# Tuning a minibinder against flagellin N-methylase

This site on bacterial flagellin N-methylase poses a mixed chemical problem. A binder must pair with an exposed strand edge, cover oily phenylalanine rings and accommodate nearby charges of both signs. The structures here are computed, and every effect on binding is a prediction drawn from them, not a measurement.

Target sequence: MFLINRILISAEIITKRFSCDISECRGICCCDGEYGAPVEFGEIEVLQSILKDIVPYLSEKSNHKIKAEGVCKRSVWGGYETPLSDDGSCVYAVEKNGIVFCGIELAWKDGKITFRKPISCHLYPVRVRKFGIFECLVYEHWDICRSHNSENTPLVFEFVSDALQRKYGADFVDRLREIAYK

Starting binder, 93 residues: SEEEIEEIIDKIQERLSELNITLKVELPEDEGDYEEFLYNLVRGAVEEFNKTGKHSEEAIEMFEEVLEDLEEVGDEELLNQVRELVEEYRKNQ

The predicted pose of the binder on its target:
């Protein structure tokens, strides 16, 4: 682990390579979890405020579930997570031609909202775990999400650099780049 | 107490952040073992200061504060383990 301020970073984040091949994985990260995606406290109000704008992107079942349970639910280990549909997929997941997308991100891509998706989903395959006062960044992906390990594939931190900048700022990303290329 | 150990860990982190130091540290096998993490953190700091050869005065000051705070904690085994790391660092200066 590398320590930067109160953030512990697994060495894999700066040494391993990762990119999504949506044609092979078909968006499995939204539908193969045992639990919903973590939702940060500050994201709850945002999700509530955009709900009407994402309704057209979600299935009728998903919209009913959100109406019944809310935009998120309490997690069994504390905090909040996205609700799950009856089939175990994230309530915000939507299938198009055999590929699973995030309905929130689809609305964002269309310019309907300014919120892209929960930060936990934006960081994938980087997971955030807690250790006392520290946050631990680890590299964890589904077995079916094959990392393509070629010289043209970005490093993990480069793949998620927008999400890292969103959560921790540009200076943090610059610090990771310095460590990775020294 | 775990709260006292966590406060010492946070002080170390703050001093390293002020010096703009990136530290390599091992996590304990038991996530609740703050004593092991404190030891690993001090060991990682000693290794980094030795590797760079920079900030030796600030490093000694930080380590002395850690030892003083650990004396207040009353964990004699942890204090002795950390003292050994600090004395080895001092000997190499």

Each step alters the running best, initially this starting binder.

## 1. Asp10→Tyr and Phe37→Pro

In the binder's first helix, Asp10 forms a salt bridge with target Arg6 and touches Ile133. In its second, Phe37 rests against target Leu8, Phe131 and Phe134. For this variant, predicted binding is far worse, with no reliable pose. Losing the charge pair or putting proline in a helix could each be responsible.

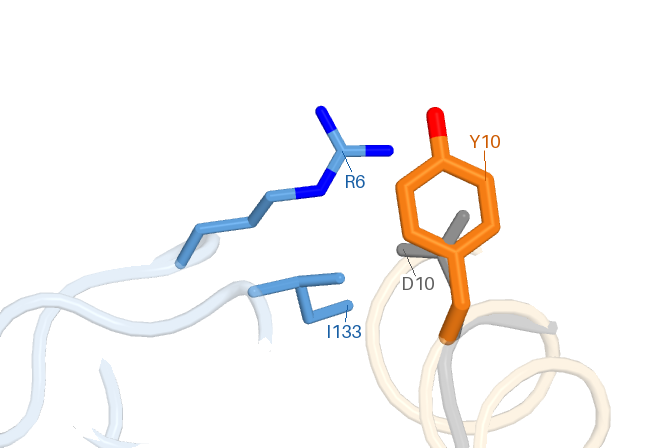
Asp10→Tyr overlaid on the earlier pose near target Arg6 and Ile133, with the old side chain gray, the new one orange and target residues blue. The close-ups each come from a single predicted structure, whose polar contacts are dashed; the text follows the consensus of the predictions, so the two can differ.

## 2. Leu23→Val

Binder Leu23 sits in the strand, hydrogen-bonding backbone to backbone with target Leu3. Following Leu23→Val, the complex shows essentially unchanged predicted binding. Valine keeps that bond, which needs no particular side chain. Leu23 stays.

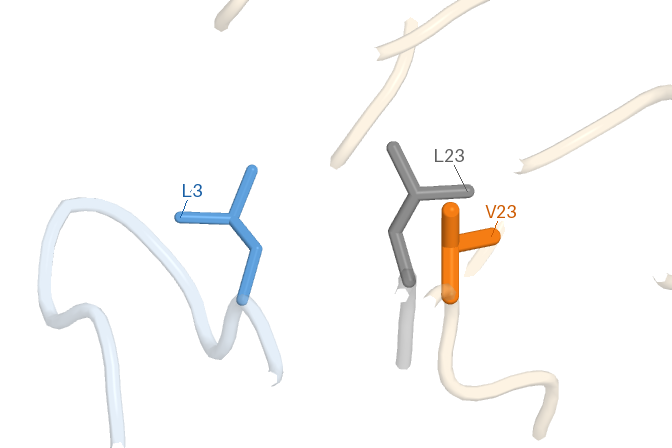
Leu23→Val beside target Leu3.

## 3. Glu6→Tyr and Phe37→Asp

Binder Glu6, in the first helix, touches target Ile133 and hydrogen-bonds to its backbone, while Phe37 covers the hydrophobic patch. My read on this pair is a large predicted loss in affinity. No dependable pose emerges. Burying aspartate among oily groups is probably costly, though Tyr6 may contribute.

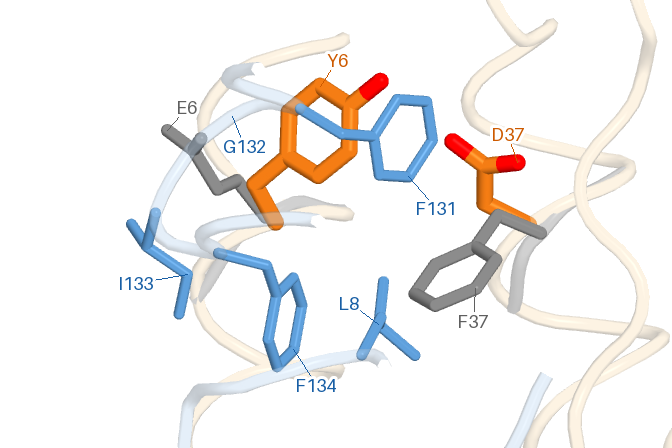
Phe37→Asp and Glu6→Tyr overlaid on the earlier pose near target Leu8, Phe131, Ile133 and Phe134.

## 4. Lys24→Phe

Lys24, on the binder's strand, lies against target Phe2. For Lys24→Phe, the computed call is weakened binding relative to the running best. The ring touches target Phe2 and Ala11, but binder Leu23 loses its backbone bond to target Leu3, and Ser17 its bond to target Asn5. The hydrophobic ring may gain packing at the expense of strand pairing.

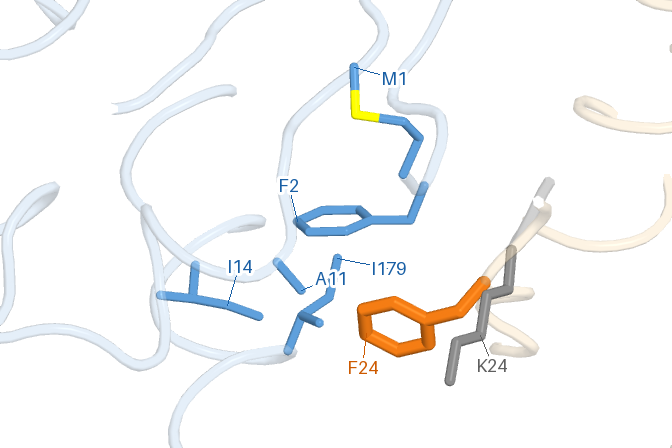
Lys24→Phe near target Met1, Phe2 and Ala11.

## 5. Glu31→Phe

Glu31, in a binder loop, touches target Phe131. When it comes to Glu31→Phe, predicted binding gets worse. The ring reaches target Met1, Phe131 and Cys136, but the pose shifts and hydrogen bonds to target Asn5 and Arg175 disappear. The added packing apparently fails to repay those losses.

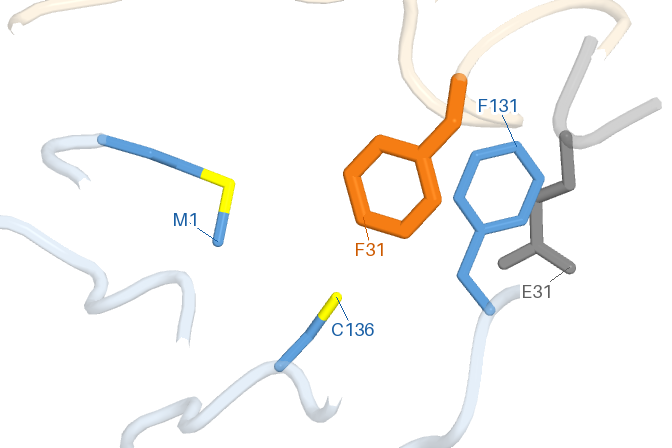
Glu31→Phe among target Met1, Phe131 and Cys136.

## 6. Asn20→Ala and Val25→Leu

The binder's loop residue Asn20 hydrogen-bonds to target Arg175, and its strand residue Val25 pairs with the backbone of target Met1. As for this pair, the binder is predicted to end up binding far worse. Its placement becomes uncertain. Alanine cannot make the side-chain bond, and leucine favors strands less than valine does, so either might matter.

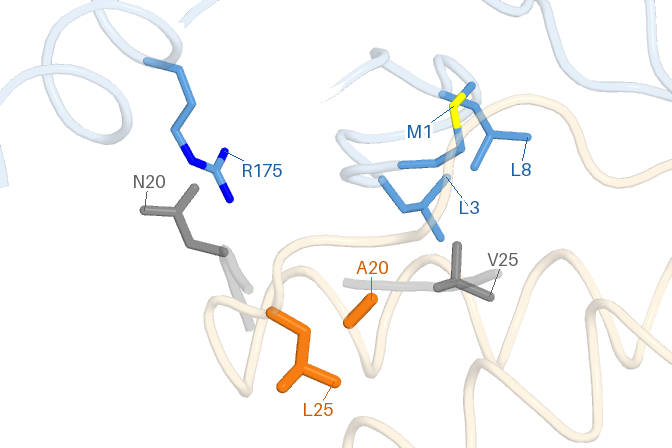
Val25→Leu and Asn20→Ala overlaid on the earlier pose near target Met1, Leu3, Leu8 and Arg175.

## 7. Thr22→Arg and Phe37→Met

Binder Thr22, just before the strand, touches target Phe2 and Ile179 and hydrogen-bonds to Arg175. Phe37 faces the hydrophobic patch. For this variant, the modelled interface binds far worse, and no convincing pose remains. Arginine might repel target Arg175, while methionine may fill the patch less well than a ring.

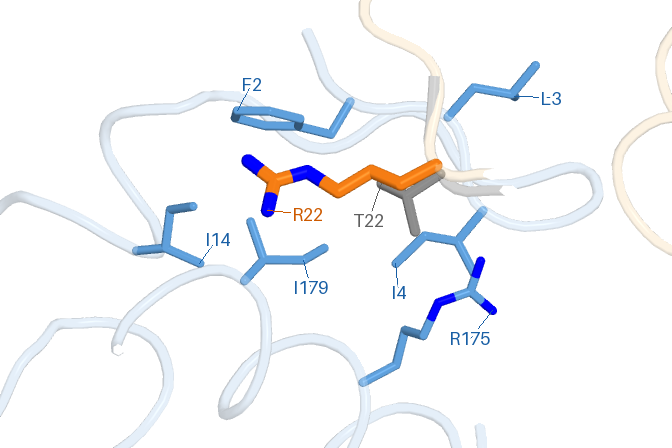
Thr22→Arg overlaid on the earlier pose near target Phe2, Arg175 and Ile179.

## 8. Ile9→Gln

Ile9, in the binder's first helix, leans on target Phe134. Following Ile9→Gln, the complex shows severely impaired predicted binding. No trustworthy pose is found. This lone change suggests that a polar amide is a poor substitute for hydrocarbon against that ring.

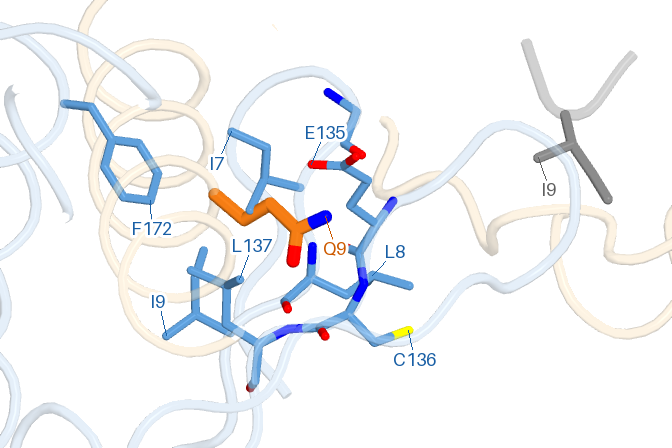
Ile9→Gln overlaid on the earlier pose, with target Arg6, Leu8 and Cys136 among the residues drawn.

## 9. Leu23→Val and Pro28→Arg

Binder Leu23 pairs with target Leu3, and Pro28, in the following loop, touches target Phe131. My read on the prediction is probably no real difference in affinity. Val23 keeps the backbone bond, Arg28 finds no lasting partner, and binder Leu41 now touches target Leu3. The proline contact seems dispensable here, but neither change is kept.

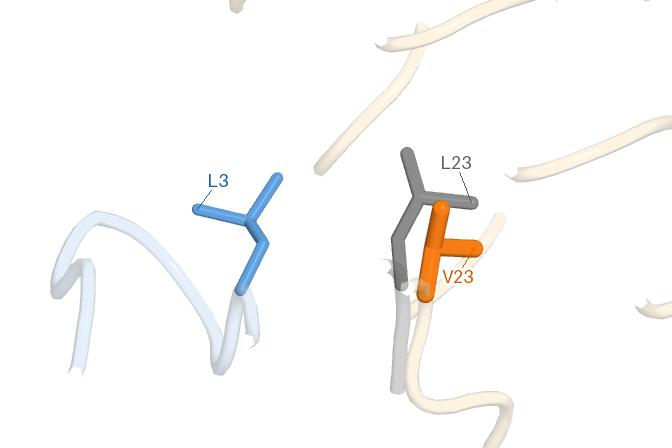
Leu23→Val, from the paired change, beside target Leu3.

## 10. Leu23→Ile

Binder Leu23 meets target Leu3 through its backbone. For Leu23→Ile, the computed call is improved binding relative to the running best. Isoleucine keeps the bond and adds side-chain packing against Leu3. Valine shares its strand-friendly branching yet gives no gain, so isoleucine's extra reach probably matters. This becomes the running best.

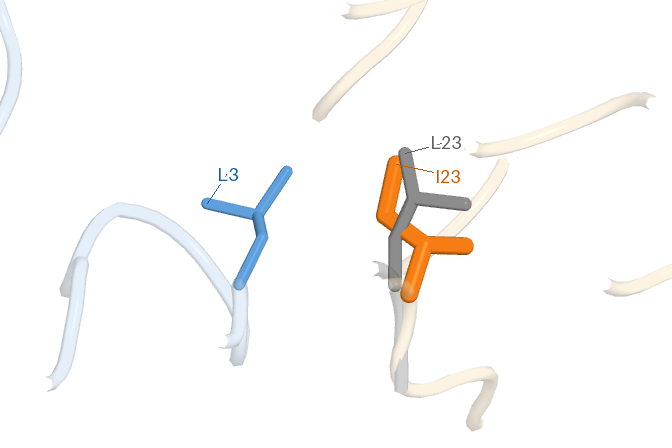
Leu23→Ile beside target Leu3.

## 11. Thr22→Tyr and Ile23→Glu

Binder Thr22 contacts target Phe2, Arg175 and Ile179, while Ile23 pairs with and presses against target Leu3. When it comes to these changes, predicted binding gets much worse. The binder docks differently, with Tyr22 on target Phe131 and Glu23 on target Met1. Added bulk and charge may both disrupt the original strand pairing.

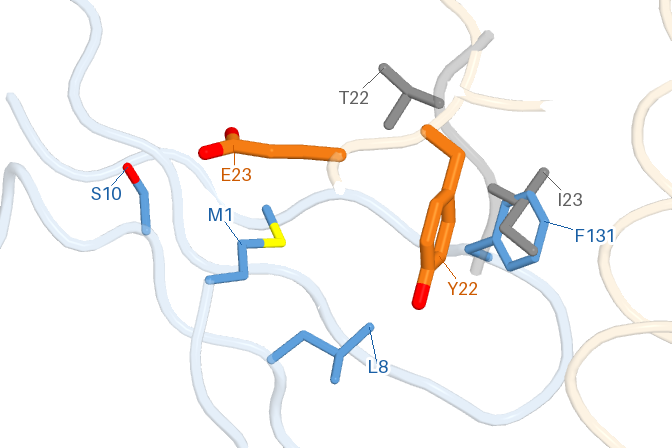
Thr22→Tyr and Ile23→Glu near target Met1 and Phe131, with the old binder overlaid on the new pose.

## 12. Gln13→Ala and Asn20→Arg

Gln13, in the binder's first helix, touches target Asn5, Arg6 and Phe134, and Asn20 hydrogen-bonds to target Arg175. As for this pair, the binder is expected to end up binding better. Arg20 forms salt bridges with target Asp171 and Glu178 and lies against Arg175 despite their like charges. Ala13 retains only Phe134, while binder Glu14 gains a salt bridge to target Arg6. Charge pairing plausibly helps, and alanine may make room for it, but neither change is tested alone. Both join the running best.

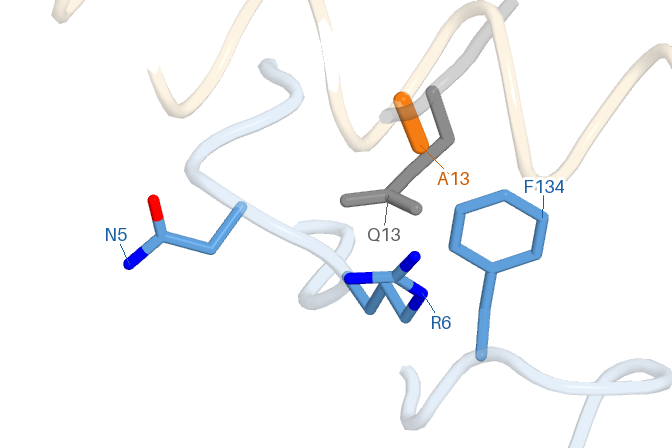
Gln13→Ala near target Asn5, Arg6 and Phe134.

## 13. Ile9→Gln and Tyr39→Arg

Binder Ile9 rests on target Phe134, whereas Tyr39, in the second helix, has no consistent target contact. For this variant, the interface is predicted to bind worse. The pose changes, and neither new residue holds on to the target. As in step 8, losing the hydrophobic contact is a likely cause, though Arg39 may contribute.

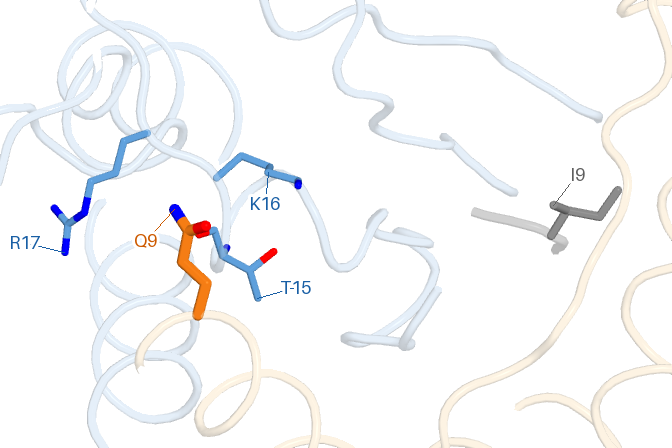
Ile9→Gln near target Thr15, Lys16 and Arg17, with the old binder overlaid on the new pose.

## 14. Lys24→His and Glu48→Arg

Binder Lys24 lies on target Phe2, and Glu48, in the second helix, only grazes target Lys182. Following these changes, the complex shows about the same predicted binding. His24 keeps the Phe2 contact. Arg48 brings positive charge near Lys182 as binder Lys51 moves away, so the repulsions may simply trade places. Neither change is kept.

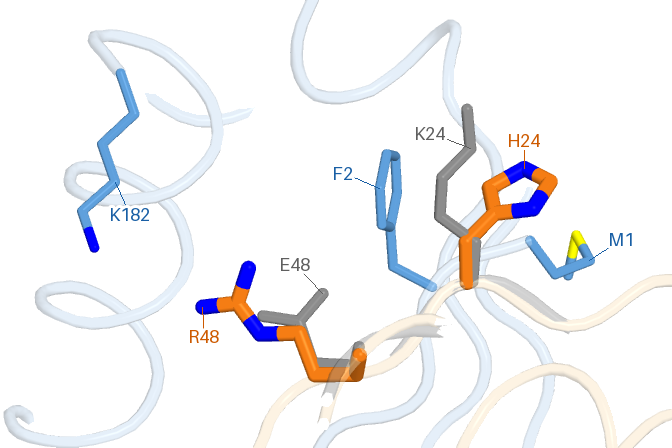
Lys24→His and Glu48→Arg near target Met1, Phe2 and Lys182.

## 15. Ile21→Thr

Ile21, in a binder loop, hydrogen-bonds to target Arg175 through its backbone. My read on Ile21→Thr is probably no real difference in predicted affinity. Threonine preserves the bond, which likely explains the tolerance. Ile21 stays.

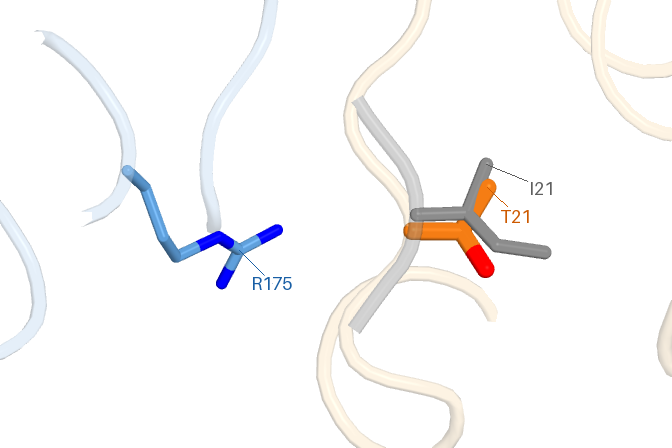
Ile21→Thr beside target Arg175.

## What this target wants

The best design comes from step 12 and carries Gln13→Ala, Asn20→Arg and Leu23→Ile. It is predicted to bind far better than the starting binder, with a confidently modelled interface.

Final sequence: SEEEIEEIIDKIAERLSELRITIKVELPEDEGDYEEFLYNLVRGAVEEFNKTGKHSEEAIEMFEEVLEDLEEVGDEELLNQVRELVEEYRKNQ

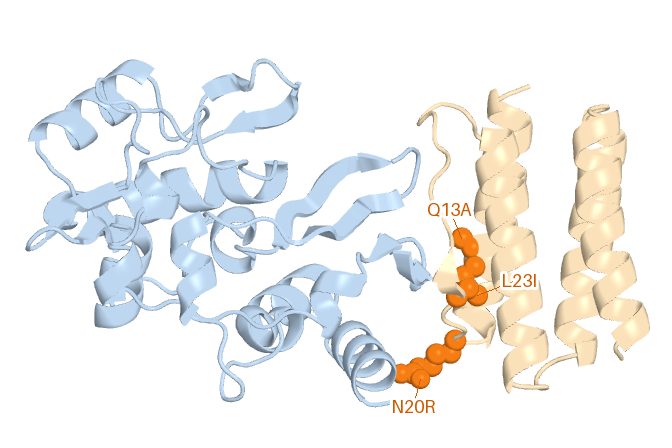
The final complex, with the target pale blue, the binder pale orange and side chains that differ from the start as orange spheres.

The predictions favor a binder strand that pairs with target Met1 and Leu3, with isoleucine at binder position 23 adding packing. They also favor hydrophobic cover for target Phe134 from binder Ile9. Binder Phe37, Thr22 and Val25 look worth keeping, although each is only replaced alongside another change.

Around this core, the favored design places binder Arg20 by target Asp171 and Glu178, accompanied by a small Ala13, and sets binder Asp10 and Glu14 against target Arg6. Binder positions 21, 28 and 48 appear more forgiving.

The predictions argue against glutamine at binder position 9 and phenylalanine at 24 or 31. New hydrophobic contact seems to help when it leaves the pose and its hydrogen bonds intact.